A lone glutamate is the only acidic residue in an otherwise largely hydrophobic site on the target, a nucleoside phosphorylase domain-containing protein from Hyphomicrobiales. The binder is a nanobody. All structures and binding effects here are model predictions, and experiments might show something different.

Target sequence: MITHFRPRFIVMAGICAGVEGKVNYGDVILADPTWDYQSGKRVKDKEVTSFSIAPKQISAPNIVTSRVELLRRDASVWSDIKRGWQSAPQHDLRLVVGPLASGSAVLADGQAVQDIKLQHRNLVGIEMEAYGLYDAAAYAPNPQPNAIAFKSVCDFADPDKKDSWQAYASYTSAQTVRVFFERYMHGLTARSQHS

Starting nanobody: QVQLQESGGGLVQAGDSLRLSCAASGRTLGALTMGWFRQAPGKEREFVAASFVKDEYADSVKGRFTISRNNAKNTVYLQMNSLKPEDTAVYYCVAMSFYIIGYDLEPSQFDYWGQGTQVTVSS

The two are predicted to dock like this:
């Protein structure tokens, strides 16, 4: 029997705010899971504690996370990427697989990372796009794409350095996408034949 | 928000070469899929080339056109060699905020479009 199979991917590379103490400038986050921190049972309440009981969370596909783990463990990948950038931060570059909250633009009242941490204690970053990407893929017509969001830490609490680290973070996330698919694209998209 | 500015179009003779440039502003180039579509008079927009992990080309331009990027200048280029009259079109620089793998590229996928630059190839 001859079978053709070609997995499809929609991949986002970009930047995020990181959670201090868990990630450093430039570190790459694979979003797993992601959720909309403004949805679910966020009560309009008024005074209710804001622990949102169940914002819908979407995981990265297993075909992606298994290969990302191999990539994460290859120290030469991260050292090579860092070395390709002039004036990189002193700390080592690394990839983290972890919870990434998505939401609309920065809130004027300064909704804090602390409030979002109540939704997931292992939060590593906050940005605006990953949940929308994963949600769109989850409800796409068959064959559904595999959604992947790589988001690199550009800032969280240092506005004086924001633009400088945005460029580095954009670079590290884009380079991570490049290396991931250069190594695994044929295995991820290969057609197979059985006789 | 991303803004795209094309340059390098013009009138040339069949067999000549042209190099189109597209400067992106508002976001670093490394976070975007960038490419080119073209539209001849009375025809629909047609995919030409896109730059990502693997450069993709329309069959009609393979071997003649080369896409490249200079991330330091936030610029993508289209080197067009061995031009033919049927390459006459408005060429649009395009970008989207994600990479697509395993799909054909369609105009509706791209969020950002340049103003277009005219390329005219006389016989």
């Amino acid at each position: 029997m001859i079978t053709h199979f070609r997995p499809r991917f929609i991949v986002m590379a970009g930047i995020c705010a990181g959670v201090e103490g868990k990630v450093n400038y430039g570190d790459v986050i694979l979003a797993d899971p992601t959720w909309d921190y403004q949805s679910g049972k966020r009560v309009k309440d008024k005074e209710v504690t804001s622990f949102s009981i169940a914002p819908k969370q979407i995981s990265a596909p297993n075909i992606v996370t298994s290969r990302v783990e191999l990539l994460r463990r290859d120290a030469s990948v991260w050292s090579d990427i860092k070395r390709g950038w002039q004036s990189a931060p002193q700390h080592d570059l690394r990839l983290v697989v972890g919870p990434l909250a998505s939401g609309s633009a920065v809130l004027a009242d300064g909704q804090a990372v602390q409030d979002i941490k109540l939704q997931h204690r292992n939060l590593v970053g906050i940005e605006m796009e990953a949940y929308g990407l994963y949600d769109a893929a989850a409800y796409a017509p068959n064959p559904q794409p595999n959604a992947i969001a790589f988001k690199s830490v550009c800032d969280f609490a240092d506005p004086d350095k924001k633009d400088s680290w945005q460029a580095y973070a954009s670079y590290t996330s884009a380079q991570t996408v490049r290396v991931f698919f250069e190594r695994y694209m044929h295995g991820l998209t290969a057609r197979s034949q059985h006789s | 928000q991303v803004q795209l500015q094309e340059s390098g179009g013009g009138l040339v003779q069949a067999g000549d070469s042209l190099r189109l440039s597209c400067a992106a502003s508002g976001r670093t180039l490394g976070a975007l899929t960038m490419g080119w579509f073209r539209q001849a008079p009375g025809k629909e927009r047609e995919f030409v080339a896109a730059s990502f992990v693997k450069d993709e080309y329309a069959d009609s331009v393979k071997g003649r056109f080369t896409i490249s990027r200079n991330n330091a200048k936030n610029t993508v280029y289209l080197q067009m060699n061995s031009l033919k009259p049927e390459d006459t079109a408005v060429y649009y620089c395009v970008a989207m905020s994600f990479y697509i793998i395993g799909y054909d590229l369609e105009p509706s996928q791209f969020d950002y479009w340049g103003q277009g630059t005219q390329v005219t190839v006389s016989s």

Numbering runs sequentially along each chain, without an antibody scheme. In the starting design, which is the first lead, CDR3 lies along a target strand: binder Tyr99 and Ile101 form backbone hydrogen bonds with target Val11 and Phe9. CDR2 rests against the target's helical Val177 and Phe181, and CDR1 meets target Ser170.

## Mutant 1: CDR2 and CDR3

By the score, p.Val53Asp/p.Lys54Tyr/p.Ser97Met/p.Ile101Met is far inferior to the starting design. Binder Val53 and Ile101 both originally touch target Phe181, so an aspartate at 53 may put charge against a hydrophobic patch. The mutant cannot be placed reliably, leaving the cause uncertain.

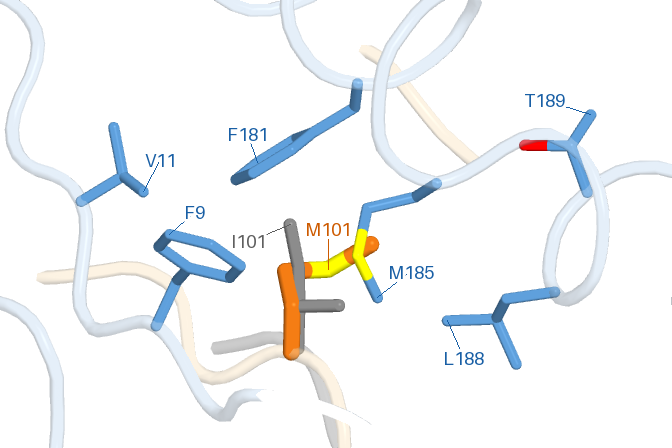
The p.Ile101Met substitution, old side chain gray and new orange, with target Phe9, Phe181 and Met185 in blue. Each close-up shows one of several predicted models, with close polar atoms joined by dashes; the text counts only contacts that most of the models share.

## Mutant 2: positions 97 and 98

The CDR3 pair p.Ser97Arg/p.Phe98Val is predicted to stabilize the complex greatly and becomes the current lead. Binder Ser97 only grazes target Met12. Arginine lies against it, hydrogen-bonds to the backbone of target Ala13 and forms a salt bridge with target Glu129, despite the nearby positive charge of target Lys151. The smaller binder Val98 keeps target Ile10 but releases Met12. Arginine's reach plausibly helps, though neither substitution is tested alone.

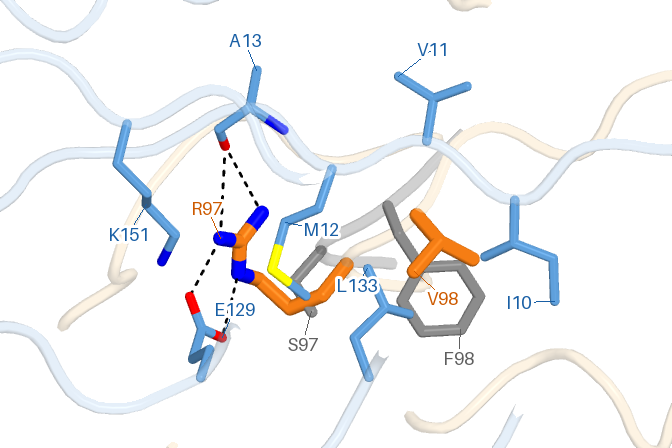
The p.Ser97Arg/p.Phe98Val pair with target Ile10, Met12, Ala13, Glu129 and Lys151.

## Mutant 3: positions 101 and 102

With p.Ile101Met/p.Gly102Trp, the design is far inferior by the score. In the current lead, binder Ile101 sits against target Phe9 and Phe181, and the backbone of binder Gly102 bonds to target Arg8. Tryptophan may crowd this stretch, but no dependable structure emerges to show it.

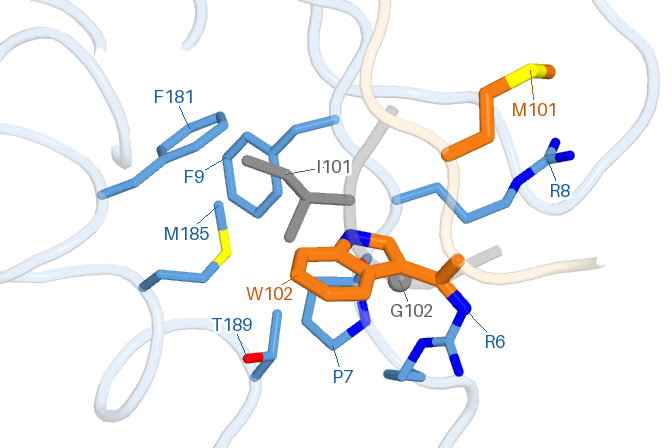
The p.Ile101Met/p.Gly102Trp pair with target Arg8, Phe9 and Phe181.

## Mutant 4: CDR1 and CDR3

The combination p.Leu29Asp/p.Ala31Tyr/p.Tyr99Lys/p.Ile101Leu is predicted to destabilize the complex severely. All four original residues make backbone hydrogen bonds, to target Ile15, Ala13, Val11 and Phe9 respectively. The new binding mode is unresolved, though an aspartate replacing binder Leu29 could repel its neighbour, target Glu129.

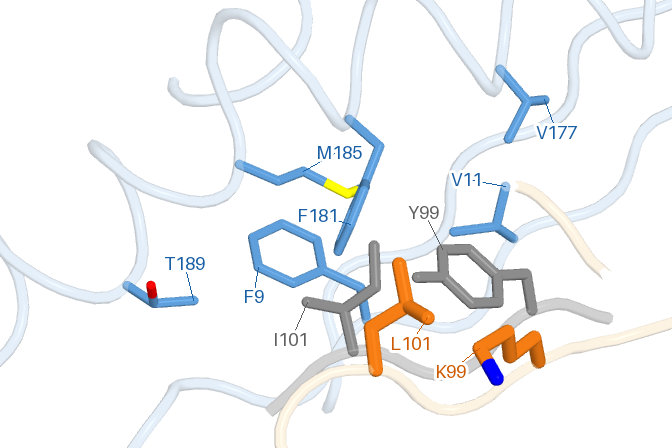
The p.Tyr99Lys/p.Ile101Leu substitutions with target Phe9, Val11, Val177 and Phe181.

## Mutant 5: position 100

On its own, p.Ile100Tyr is inferior by the score. This CDR3 residue goes from brushing target Phe9 to resting on Ile10, but CDR1 loses its backbone bonds to target Ile15 and Ala13. The larger ring seems to gain local packing at another loop's expense.

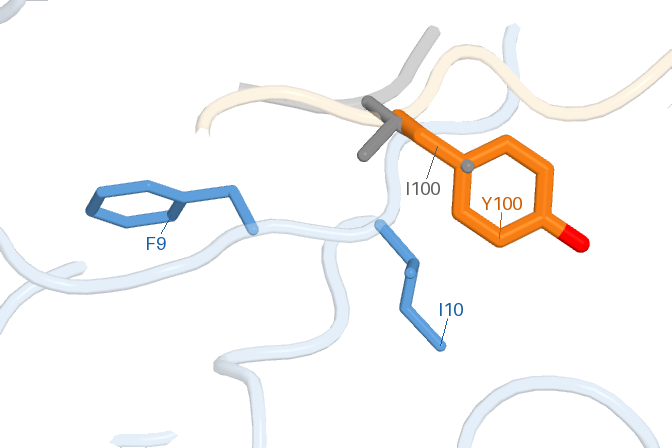
The p.Ile100Tyr substitution beside target Phe9 and Ile10.

## Mutant 6: the tyrosines at 99 and 103

The score ranks p.Tyr99Leu/p.Tyr103Trp as inferior to the current lead. Leucine preserves the backbone bond to target Val11. Tryptophan still contacts target Arg8 and Pro145 but lacks tyrosine's hydrogen bond to the backbone of target Pro143. The nanobody also shifts and loses two CDR1 backbone bonds, which may matter more.

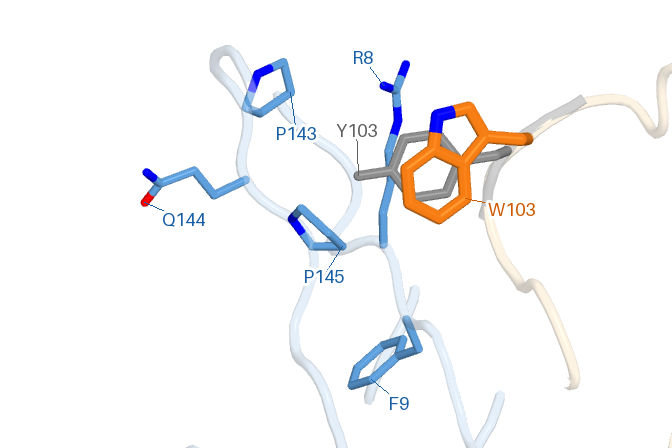
The p.Tyr103Trp substitution with target Arg8, Pro143 and Pro145.

## Mutant 7: position 99

The single substitution p.Tyr99Met is predicted to stabilize the complex and is carried forward. The backbone bond to target Val11 remains, and methionine adds side-chain packing against target Val11 and Phe181, although binder Val98 loses target Ile10. A flexible, nonpolar chain probably fits between strand and helix better than tyrosine does.

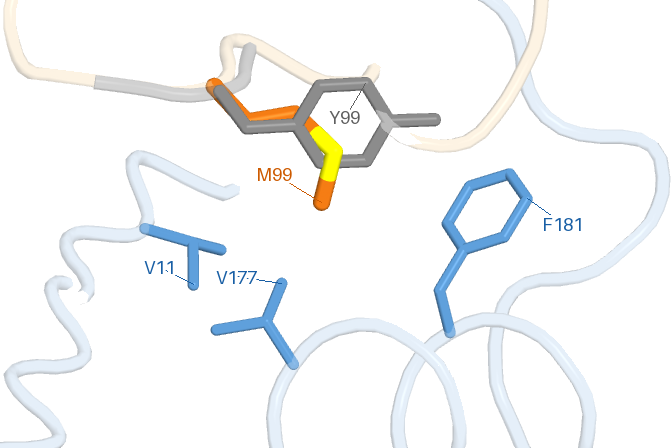
The p.Tyr99Met substitution among target Val11, Val177 and Phe181.

## Mutant 8: CDR2 and CDR3

A large destabilization is predicted for p.Tyr57Gln/p.Asp59Thr/p.Met99Leu/p.Gly102Leu. Neither CDR2 position has a lasting target contact before or after. Binder Leu99 touches target Val177 instead of packing against Val11 and Phe181, while binder Leu102 trades a backbone bond to target Arg8 for contact with target Leu188. The nanobody shifts, and the CDR3 changes are the likelier cause.

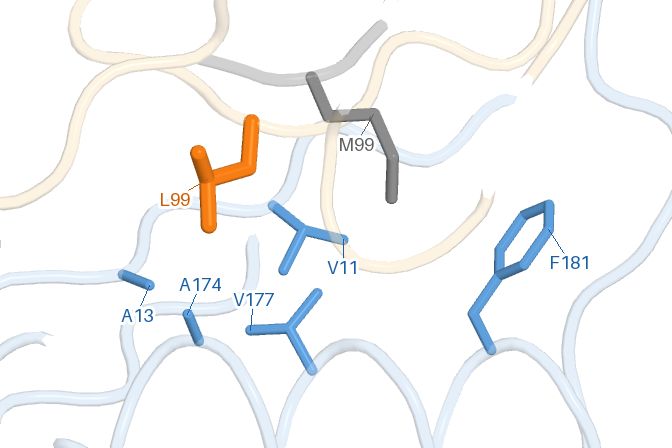
The p.Met99Leu substitution with target Val11, Val177 and Phe181.

## Mutant 9: CDR1 and CDR3

The mutant p.Gly30Ile/p.Ala31Leu/p.Tyr103Phe/p.Asp104Glu is superior by the score and becomes the current lead. Where glycine made little contact, binder Ile30 meets target Ser170 and Tyr171. Binder Leu31 exchanges a backbone bond to target Ala13 for packing against target Ala13, Gly14 and Ser170, while binder Leu29 loses its contacts.

In CDR3, Phe103 keeps target Arg8 but gives up Pro143 and Pro145, and binder Glu104 has no stable partner. The added hydrophobic bulk in CDR1 may outweigh these losses, although the four effects cannot be separated.

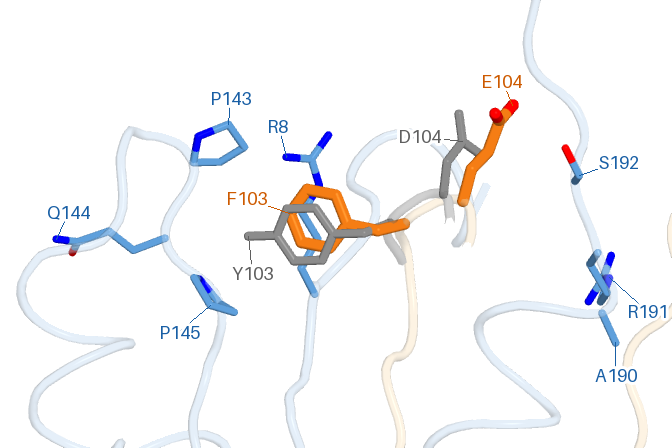
The p.Tyr103Phe/p.Asp104Glu substitutions with target Arg8, Pro143, Pro145 and Arg191.

## Mutant 10: positions 53 and 97

Together, p.Val53Tyr/p.Arg97Leu are predicted to destabilize the complex. Binder Tyr53 retains target Arg178 and Phe181 but not Val177. Leucine at 97 cannot reproduce arginine's salt bridge to target Glu129 or its hydrogen bond to target Ala13. Losses at either position could contribute.

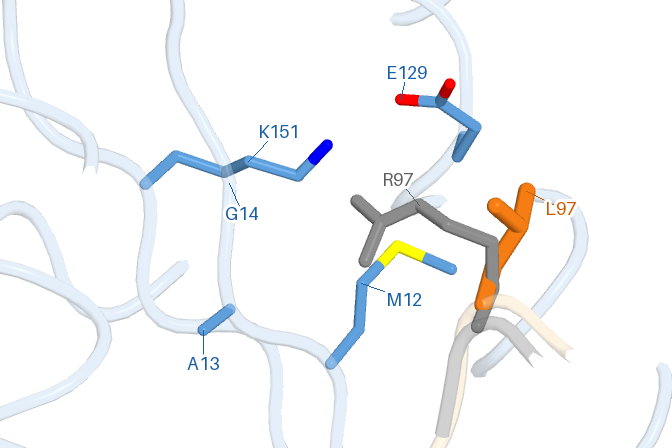
The p.Arg97Leu substitution with target Met12, Ala13, Glu129 and Lys151.

## Mutant 11: positions 102 and 103

By the score, p.Gly102Met/p.Phe103Ile is inferior. Methionine reaches target Arg6, Arg8 and Thr189, where glycine made only glancing contact with the target, and isoleucine stays on Arg8. Elsewhere, binder Lys54 loses target Phe181 and binder Val98 loses target Met12, suggesting that the extra bulk disturbs the wider fit.

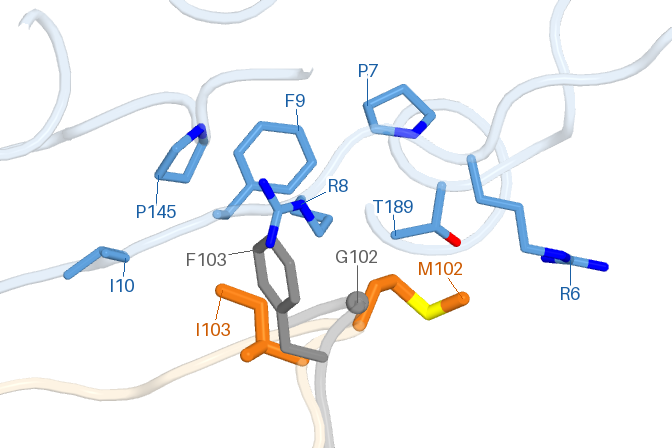
The p.Gly102Met/p.Phe103Ile pair with target Arg6, Arg8 and Thr189.

## Mutant 12: CDR1 and CDR3

The set p.Leu31Trp/p.Arg97Ile/p.Ile101Val/p.Phe103Tyr is predicted to destabilize the complex strongly. Binder Trp31 regains a backbone bond to target Ala13, and binder Tyr103 keeps target Arg8. However, isoleucine forfeits arginine's polar contacts, and the shorter binder Val101 no longer reaches target Met185. The nanobody moves, taking its Ile30 off the target helix, so several losses probably add up.

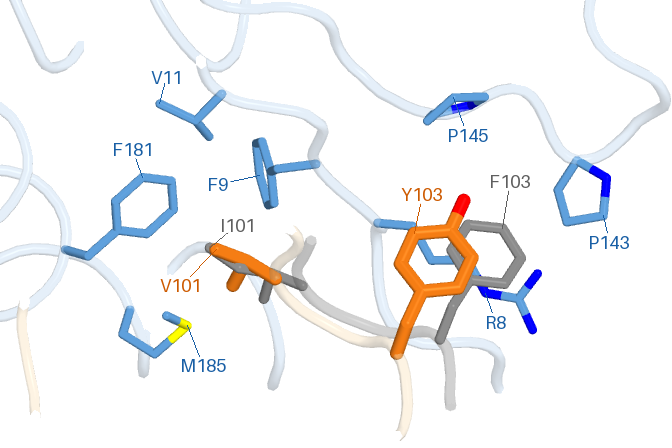
The p.Ile101Val/p.Phe103Tyr substitutions with target Arg8, Phe9, Phe181 and Met185.

## Mutant 13: position 111

The score is essentially unchanged by p.Asp111Ala, which is not retained. Neither side chain at this CDR3 position engages the target consistently, which fits the neutral result.

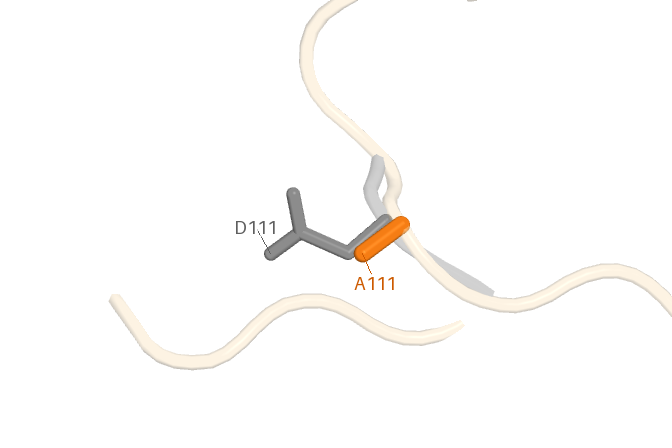
The p.Asp111Ala substitution, with no target residue near enough to draw.

## Mutant 14: positions 97 and 99

The pair p.Arg97Pro/p.Met99Phe is about level with the current lead and is not adopted. Like methionine, binder Phe99 bonds to the backbone of target Val11 and contacts target Phe181. Proline loses arginine's salt bridge and hydrogen bond. The contacts do not explain why this is tolerated.

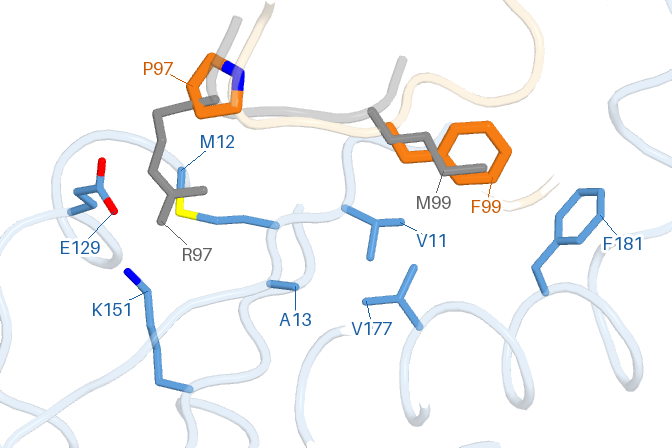
The p.Arg97Pro/p.Met99Phe pair with target Val11, Met12, Glu129 and Phe181.

## Mutant 15: along CDR3

With p.Arg97Lys/p.Val98Ala/p.Met99Ala/p.Gly102Asp, the nanobody is far inferior by the score. Lysine keeps the salt bridge to target Glu129, but the alanines give up packing against target Ile10, Met12 and Phe181, and aspartate only skims target residues 5 to 8. The binding position shifts. Charge pairing apparently cannot make up for the missing hydrophobic contact.

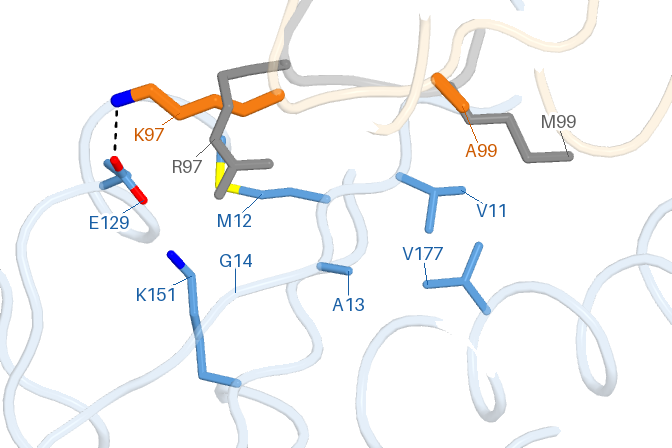
The p.Arg97Lys/p.Met99Ala substitutions with target Val11, Met12 and Glu129.

## Mutant 16: position 99

Alone, p.Met99Glu is predicted to destabilize the complex. The backbone bond to target Val11 survives, but contact with target Phe181 is gone. A carboxylate is probably costly to strip of water in these nonpolar surroundings.

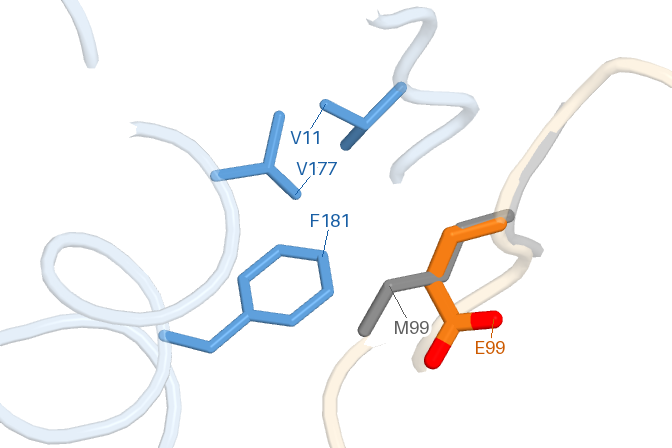
The p.Met99Glu substitution among target Val11, Val177 and Phe181.

## Mutant 17: position 54

The CDR2 charge reversal p.Lys54Glu leaves predicted stability much the same, and the current lead stands. Both side chains lean on target Phe181, suggesting that the sign of the charge matters little here.

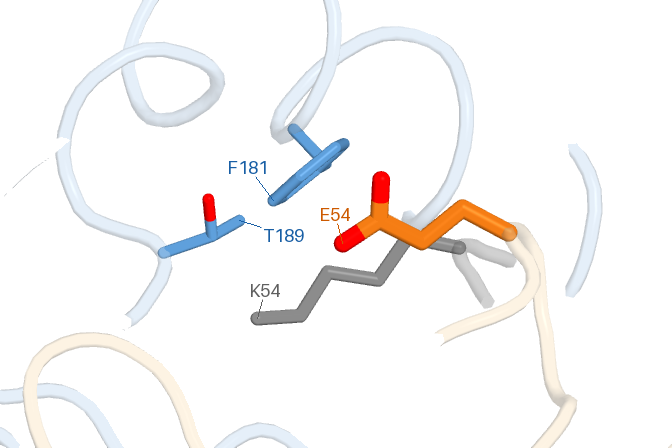
The p.Lys54Glu substitution with target Phe181 and Thr189.

## The resulting design

Mutant 9 is the best design overall, far superior to the start by the score and with a confidently modelled interface. It accumulates p.Gly30Ile/p.Ala31Leu/p.Ser97Arg/p.Phe98Val/p.Tyr99Met/p.Tyr103Phe/p.Asp104Glu.

Final sequence: QVQLQESGGGLVQAGDSLRLSCAASGRTLILLTMGWFRQAPGKEREFVAASFVKDEYADSVKGRFTISRNNAKNTVYLQMNSLKPEDTAVYYCVAMRVMIIGFELEPSQFDYWGQGTQVTVSS

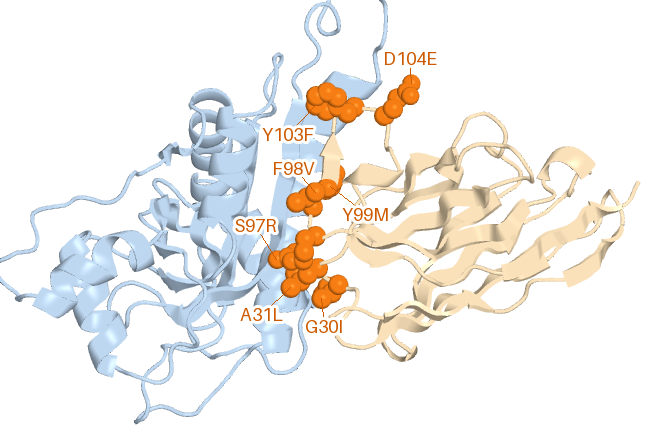
The whole final complex, target pale blue and binder pale orange, with side chains that differ from the start as orange spheres.

## What this target wants

The predictions favor a CDR3 whose backbone pairs with target Val11 and Phe9 through binder positions 99 and 101, supported by nonpolar side chains. Binder Val98 covers target Ile10 and Met12, while binder Met99 and Ile101 converge with CDR2's Val53 on target Phe181. Methionine at 99 has the clearest support, outperforming tyrosine and glutamate in single substitutions. In CDR1, the favored design places aliphatic residues at 30 and 31 against the target surface around Ser170.

Arginine at binder position 97 suits target Glu129, although its salt bridge appears neither sufficient nor indispensable. Binder positions 54 and 111 tolerate the single changes tried.

The predictions argue against an acid at binder position 99, tyrosine at 100 and trimming the CDR3 side chains to alanine. They also favor keeping binder Ile101 and Gly102: every mutant that replaces either is inferior, though always with other substitutions present.